# Designing a minibinder against ribosomal protein L23

The target was the bacterial 50S ribosomal protein L23.

Target sequence: MILLKPIITEKSHQATSRGVFTFAVLPLASKSQIRQEVETLFKVNVLKITTRRAHLTPKKTGSRRLEGTAKVGKYARVQLKAGQTISLFDLKEKA

Starting minibinder sequence: SEEEIYREAMRLARRLRGYELARYPVEFAREYGPLYLRRGQREALEFVLMMARRALEAVRAAENQ

The predicted pose of the binder on its target:
């Protein structure tokens, strides 16, 4: 299981109009692994994947005694075939 | 129905609280599950449920090691 969660922000939501969907993934995940899991989970065709390093915020709740070191993570931007979407990103705030 | 999918997903997320392997699926369900239900997004609710089920499988696999 390499997909951690969808990244749903104003920027990533805007990117969905261009067919680009963003996920947090395991740092060791390859583009091939990400493609396979996305295509399997969402029944879509992936055209292109780009990945970037990301700094995931450490958990800040609770005792605060843990040394809060930012965890290194990875974002995957996944471009789908024209006309395909992932409904997870379809948040209609203006509706 | 969307309500049944939502209730199942939330039930699993509640059972999986405290398991590190299930942390992200549980957080996702709790953060976005109510929104998806309110907006009638069936496919999104199905994904939330699927991730919770995969997290349960991962937890059970870890317990057998």

All structures and changes in binding described here were computed, and none was measured.

## The binder's second helix

The first variant put tyrosine in place of Phe28 and phenylalanine in place of Tyr36. Phe28 had rested against target Pro6 and Leu88, while Tyr36 had touched target Leu88 and Leu91 and hydrogen-bonded to the Leu88 backbone. Engineered into the starting design, the pair loosened predicted binding, so the start remained the incumbent, the best design so far. The variant could not be placed reliably on the target. Removing a hydrogen-bonding hydroxyl at 36 or adding a hydroxyl to a nonpolar contact at 28 could each have been responsible.

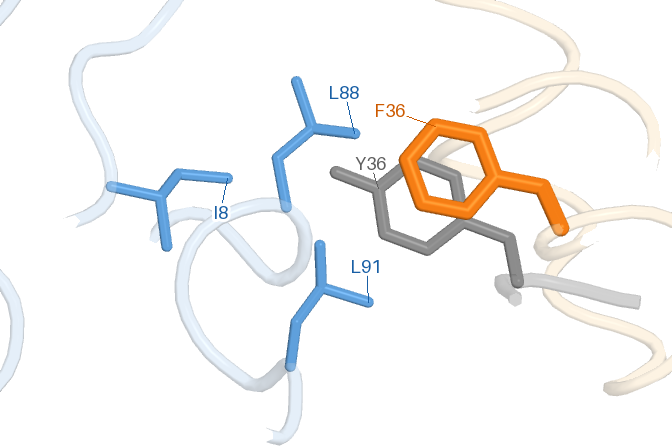
Phenylalanine in place of Tyr36 near target Ile8, Leu88 and Leu91, with the old side chain gray, the new one orange and target residues blue. Throughout, dashed lines are the polar contacts of just the one model drawn; a bond that most other predictions lack is treated as absent in the text.

Next came lysine in place of Leu35, which had lain against target Leu91. Compared with the incumbent, this variant's predicted binding was judged equivalent, and it was not kept. The lysine found no steady partner, suggesting that the leucine's contact had contributed little.

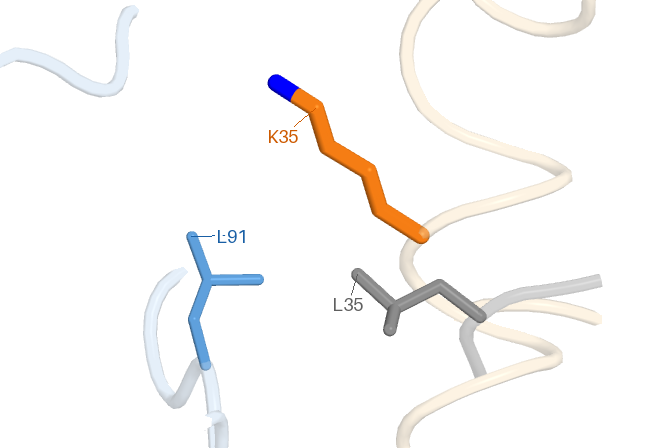
Lysine in place of Leu35, beside target Leu91.

The third variant had glutamate in place of Tyr24 and serine in place of Arg39. Tyr24 had touched target Leu4, and Arg39 had lain along target Lys92, hydrogen-bonding to its backbone. When both replacements were introduced, binding was predicted to improve, and the variant became the incumbent.

Glu24 kept the Leu4 contact and formed a salt bridge with target Lys5, while Ser39 touched Lys92 without the hydrogen bond. Elsewhere, binder Phe28 reached target Lys5, binder Phe47 reached target Pro6, and binder Tyr32 bonded to the backbone of target Ile8. The new charge pair was a plausible source of the gain, although this variant alone could not separate the replacements.

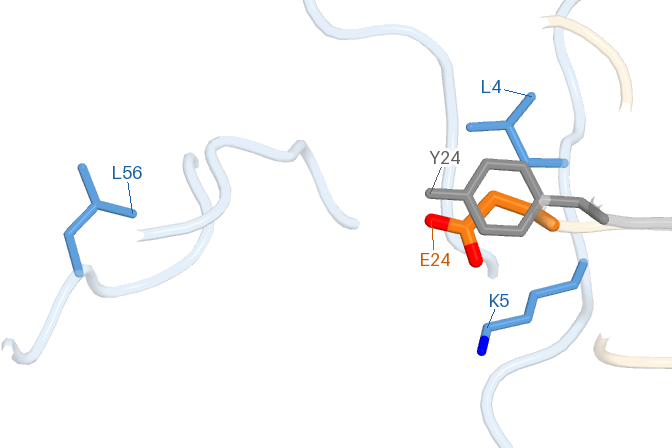
Glutamate in place of Tyr24, with target Leu4, Lys5 and Leu56.

## The third helix and the target's N-terminal segment

In the third helix, tryptophan was tried in place of Phe47, whose ring had met target Pro6, Phe42 and Leu88. With this replacement, the modelled association seemed to improve, and Trp47 was carried forward. The indole retained target Phe42 and Leu88 and exchanged Pro6 for Leu41. It may have fitted this nonpolar patch better than the phenyl ring, which need not mean that size itself was favored.

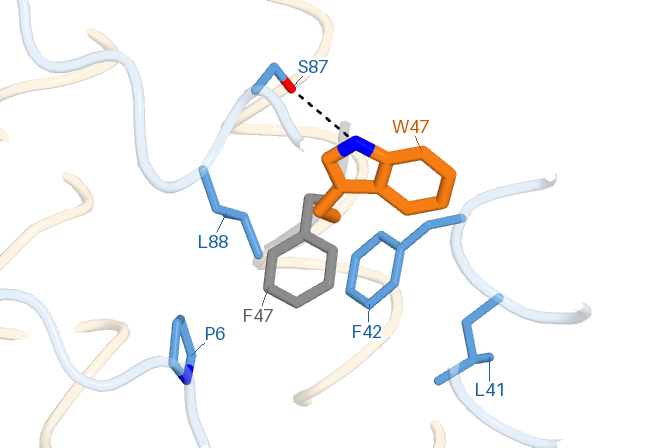
Tryptophan in place of Phe47, among target Pro6, Leu41, Phe42 and Leu88.

Tyrosine was then restored in place of Glu24, which in this incumbent lay against target Leu4 and Lys5. The replacement loosened predicted binding, and glutamate stayed. Tyrosine touched the same residues, while binder Pro25 gained a contact with target Met1 and binder Arg38 a salt bridge with target Glu93. A neutral ring could not complement the charge of Lys5, which probably explained the preference for glutamate.

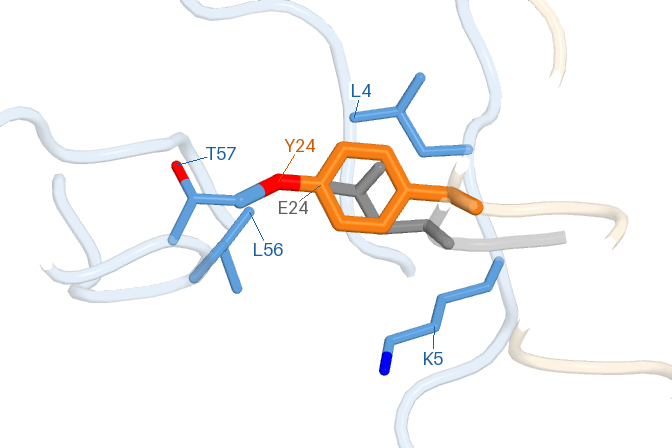
Tyrosine in place of Glu24, with target Leu4, Lys5, Leu56 and Thr57.

Another variant combined aspartate in place of Glu24 with tyrosine in place of Met51. The glutamate had contacted target Leu4 and Lys5, and the methionine target Pro6. Set against the incumbent, its computed binding was judged far worse, and it was dropped. Asp24 only grazed Leu4, and binder Phe28 lost Lys5, although Tyr51 reached target Met1 and Leu4 and bonded to the Leu4 backbone. Aspartate, one methylene shorter than glutamate, may have been unable to carry its charge to Lys5, but the tyrosine could have shared the blame.

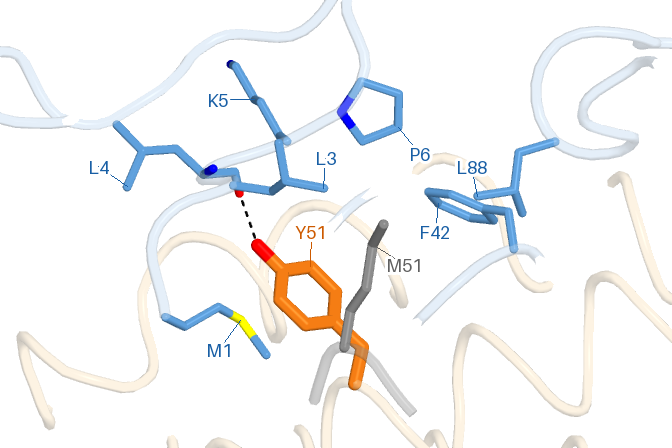
Tyrosine in place of Met51, with nearby target residues including Met1, Leu4 and Pro6.

Lysine in place of Ala44 was paired with phenylalanine in place of Met51. Ala44 had brushed target Ser87 and Leu88, and Met51 had rested on target Pro6. With both introduced, binding was expected to stay about the same, so the incumbent stood. Lys44 lay against Leu88 and Phe51 spread along the target from Leu3 to Pro6. However, binder Tyr36 lost its hydrogen bond, and binder Phe28 and Tyr32 parted from target Ile8 and Leu91, respectively. Gains on one helix may have been offset by losses on the other.

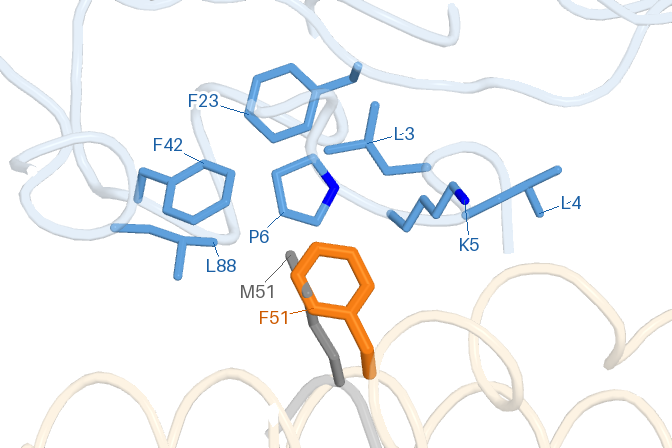
Phenylalanine in place of Met51, with target residues including Leu3, Leu4, Lys5 and Pro6.

Valine was next put in place of Arg54, which had formed a salt bridge with target Glu37 and leaned on target Leu41. With valine, the modelled association seemed to deteriorate, and arginine was retained. Val54 touched only target Met1. A short nonpolar branch apparently could not substitute for a side chain that offered both a long stem for packing and a positive tip for the acid.

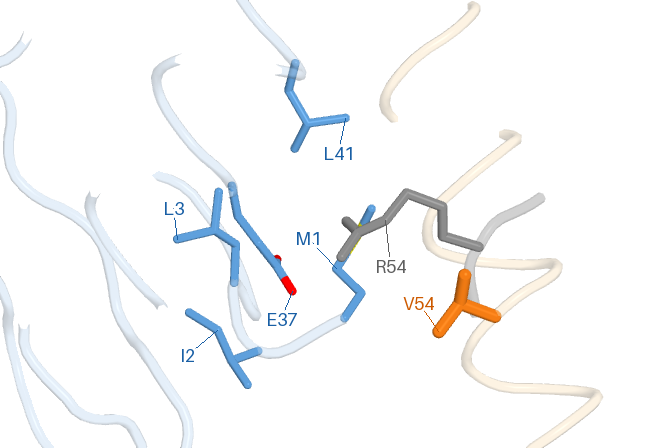
Valine in place of Arg54, with target residues including Met1, Glu37 and Leu41.

## Around the binder's loop and the target's C-terminal tail

One variant put isoleucine in place of both Leu35 and Glu43, on either side of the loop joining the second and third helices. Leu35 by then only skimmed target Lys94, and Glu43 lay against target Ser87. Engineered into the incumbent, the pair tightened predicted binding, and both were adopted.

Ile35 reached target Ala95, Ile43 made only glancing contact with Ser87, and binder Arg38 settled against target Glu93 in a salt bridge. The benefit may therefore have been partly indirect, and it could not be assigned to either isoleucine alone.

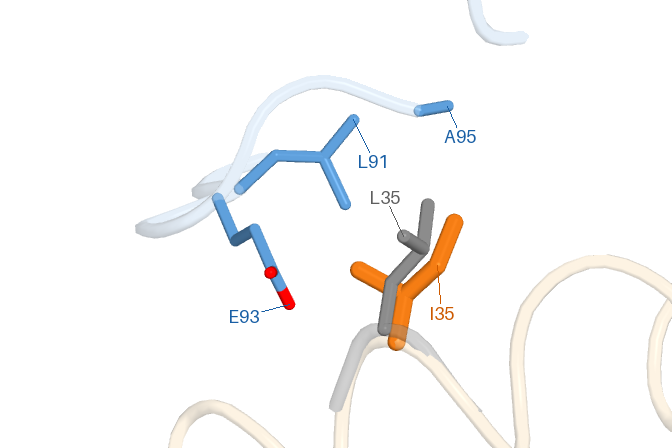
Isoleucine in place of Leu35, with target Leu91, Glu93 and Ala95.

Within the loop, glutamate went in place of Gln41, which had touched target Lys92 and hydrogen-bonded to the backbone of target Asp90 and Lys92. Measured by prediction against the incumbent, binding was judged far worse, and glutamine stayed. No dependable bound arrangement emerged. Glutamine's amide can donate hydrogen bonds to backbone carbonyls, whereas the similarly shaped carboxylate cannot, and its charge may also have been unwelcome near Asp90.

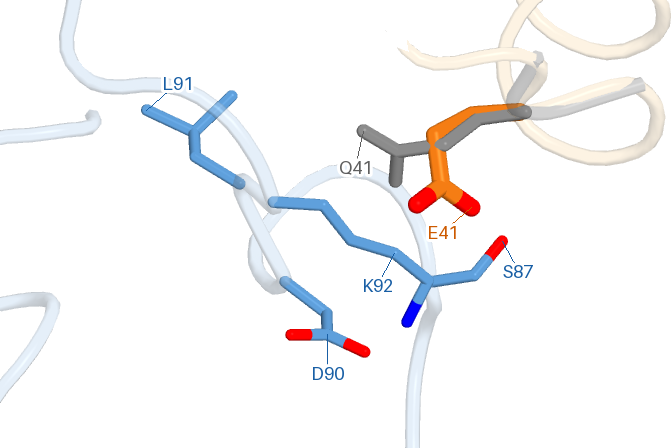
Glutamate in place of Gln41, laid onto the earlier design's pose beside target Ser87, Asp90, Leu91 and Lys92.

## The early turns of the second helix

Tyrosine in place of Glu24 was tried again, this time where the glutamate both touched target Leu4 and Lys5 and formed a salt bridge with the lysine. When it was introduced, binding was predicted to weaken greatly, and the incumbent was unchanged. The ring kept both neighbors and added target Leu56, but the salt bridge vanished, as did the contacts of binder Phe28 with target Ile8 and binder Ile35 with target Ala95. Broader packing seemed a poor exchange for the charge pair.

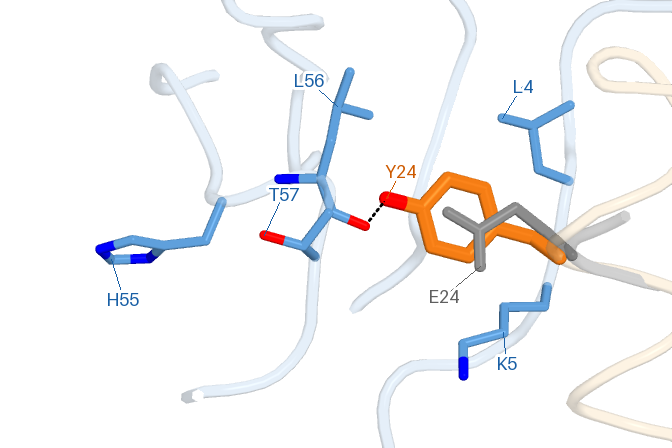
Tyrosine in place of Glu24, with target Leu4, Lys5, His55, Leu56 and Thr57.

One helical turn earlier, phenylalanine was put in place of Glu20, the salt-bridge partner of target Lys71. With this replacement, the computed association seemed to deteriorate sharply, and it was discarded. The complex could not be modelled with confidence. The likely cost was the loss of an acid facing the lysine, perhaps compounded by leaving a hydrophobic ring in polar surroundings.

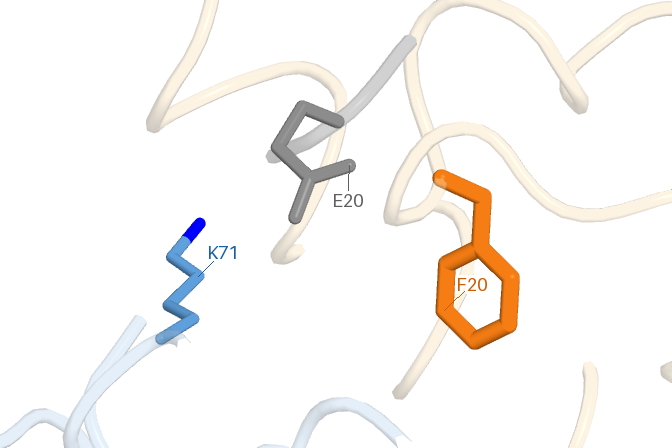
Phenylalanine in place of Glu20, superimposed on the earlier design's pose near target Lys71.

Phenylalanine was also tried in place of Leu21, which had made only faint contact with target Met1. Built into the incumbent, it loosened predicted binding considerably and was not kept. Phe21 scarcely reached target Leu4, while binder Ala55 gained target Met1 and binder Met51 lost target Pro6. These small shifts did not explain so large an effect.

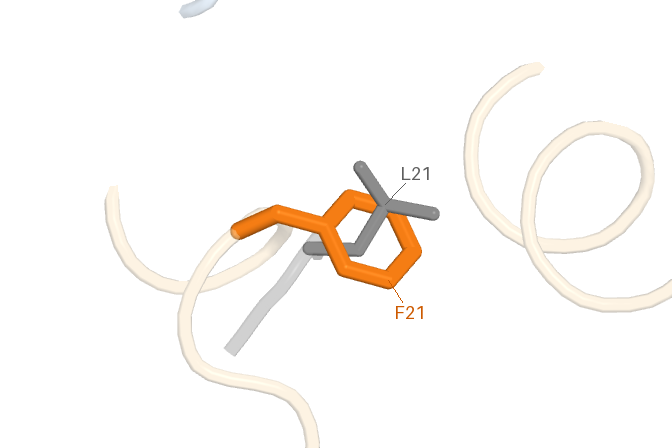
Phenylalanine in place of Leu21, with no target residue near enough to be drawn.

The next variant carried tryptophan in place of Phe28, which had nestled among target Lys5, Pro6, Ile8 and Leu88. Its predicted binding was judged far worse than the incumbent's, and phenylalanine remained. Trp28 lost Ile8 while keeping the other neighbors. Distant contacts also disappeared, including the salt bridge from binder Glu20 to target Lys71 and the contact of binder Ile35 with target Ala95. The larger ring may have shifted the whole helix by crowding a site already suited to phenylalanine.

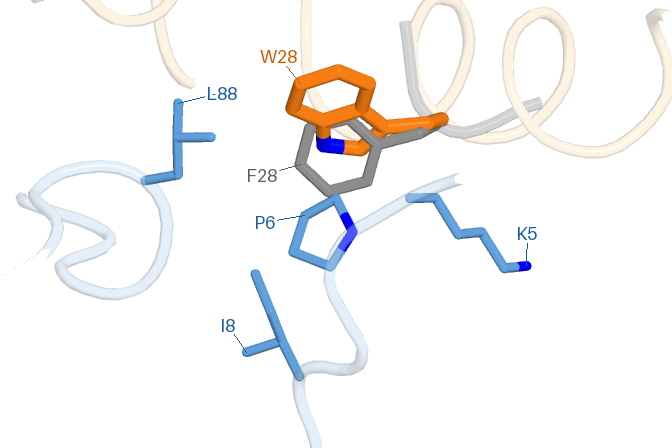
Tryptophan in place of Phe28, among target Lys5, Pro6, Ile8 and Leu88.

Glutamine in place of Glu20 was then combined with valine in place of Glu24. These acids had paired with target Lys71 and Lys5, respectively, and Glu24 had also touched target Leu4. Once both replacements were made, binding was expected to weaken markedly, and neither was carried forward. No reliable placement was found. The result agreed with the single replacements at these positions in suggesting that the target's lysines favored negative partners.

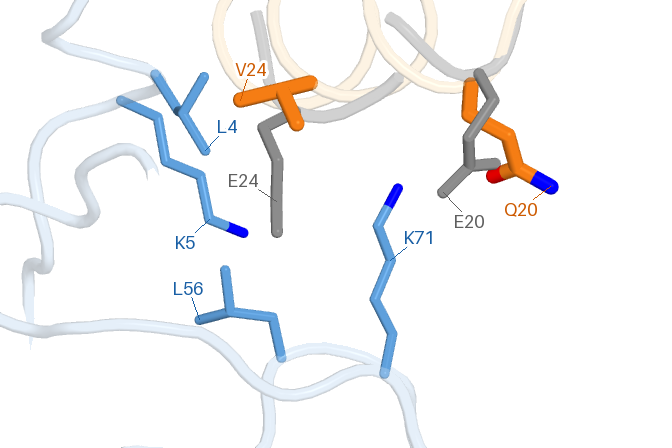
Valine in place of Glu24 and glutamine in place of Glu20, laid onto the earlier design's pose with target Leu4, Lys5, Leu56 and Lys71.

## The surface around target Ser87 and Leu88

Glutamine was put in place of Trp47, which at this stage rested on target Phe42 and Leu88. With glutamine, the modelled association seemed to improve greatly, and this variant became the incumbent.

Gln47 kept both contacts and added hydrogen bonds to the backbone of target Ser87 and Leu88. Binder Ile43 and Ala44 also closed against Ser87. The site had looked nonpolar from its side chains, but it offered backbone groups as well. A slender amide probably satisfied them as neither aromatic ring had, while letting the helix draw nearer.

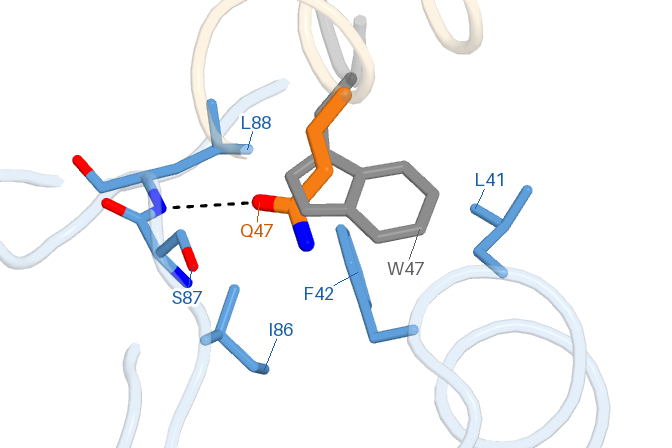
Glutamine in place of Trp47, with target Leu41, Phe42, Ile86, Ser87 and Leu88.

Tyrosine in place of Phe28 was revisited, now with phenylalanine in place of Ala44. Phe28 had contacted target Lys5, Pro6, Ile8 and Leu88, and Ala44 target Ser87. Engineered into the incumbent, the pair severely loosened predicted binding and was rejected. The binder's position on the target became uncertain. Burying a hydroxyl at 28 or forcing a ring into the close approach at 44 might have been responsible, but neither was tested alone.

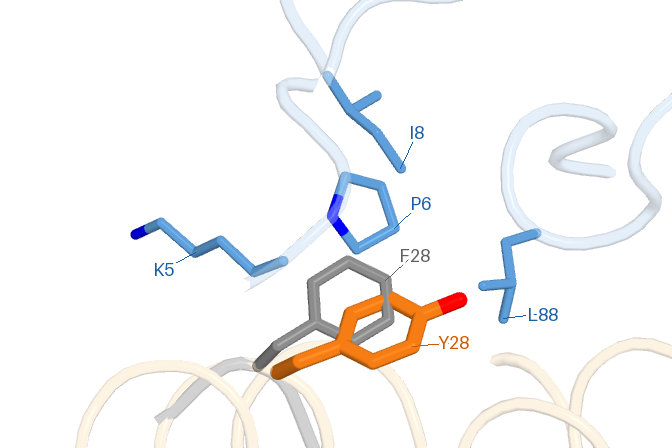
Tyrosine in place of Phe28, overlaid on the earlier design's pose among target Lys5, Pro6, Ile8 and Leu88.

Lysine in place of Arg38 was joined with proline in place of Gln47. Arg38 had paired with target Glu93, while Gln47 had touched target Phe42 and Leu88 and bonded to the backbone of Ser87 and Leu88. Compared with the incumbent, computed binding was judged far worse, and the variant was set aside. It gave no trustworthy model of the complex. Proline lacks the amide side chain and tends to disrupt helices, making it the likelier cause, although the lysine could have contributed.

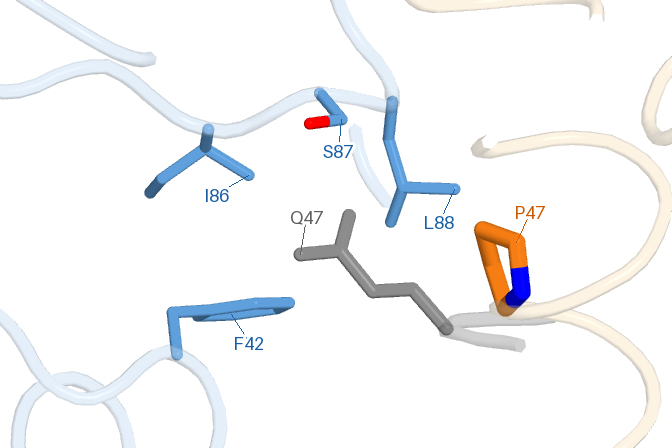
Proline in place of Gln47, laid onto the earlier design's pose with target Phe42, Ile86, Ser87 and Leu88.

## The whole interface

The best design overall was the variant that introduced Gln47, and its predicted binding was far better than that of the start. It carried glutamate in place of Tyr24, isoleucine in place of Leu35, serine in place of Arg39, isoleucine in place of Glu43 and glutamine in place of Phe47. Its interface was modelled with confidence.

Final sequence: SEEEIYREAMRLARRLRGYELAREPVEFAREYGPIYLRSGQRIALEQVLMMARRALEAVRAAENQ

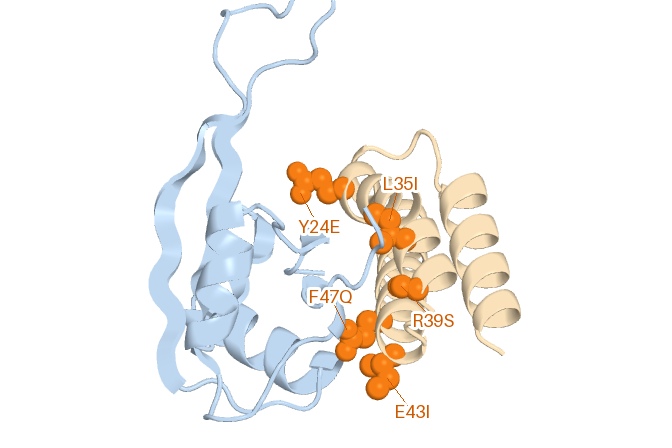
The final complex, with the target pale blue, the binder pale orange and the side chains that differ from the start shown as orange spheres.

The predictions favored a closely fitted nonpolar center flanked by complementary charges. At the center, binder Phe28 met target Pro6, Ile8 and Leu88, supported by binder Tyr32, Tyr36, Met50 and Met51. At the edges, the preferred residues were glutamates at binder positions 20 and 24, facing target Lys71 and Lys5, and arginine at 54, facing target Glu37. The isoleucines at 35 and 43 were favored as a pair.

The predictions also favored hydrogen bonds to the target's backbone from Ser87 to Lys92, supplied by glutamines at binder positions 41 and 47 and by the hydroxyl of binder Tyr36. They disfavored removing the charges at 20, 24 or 54, enlarging the ring at 28, and placing phenylalanine at 21 or an acid at 41. On the weaker evidence of paired replacements, they also argued against aspartate at 24 and proline at 47. Added bulk was an unreliable route to better predicted binding, which depended more on side chains with the length, charge and hydrogen-bonding groups to match the target surface opposite them.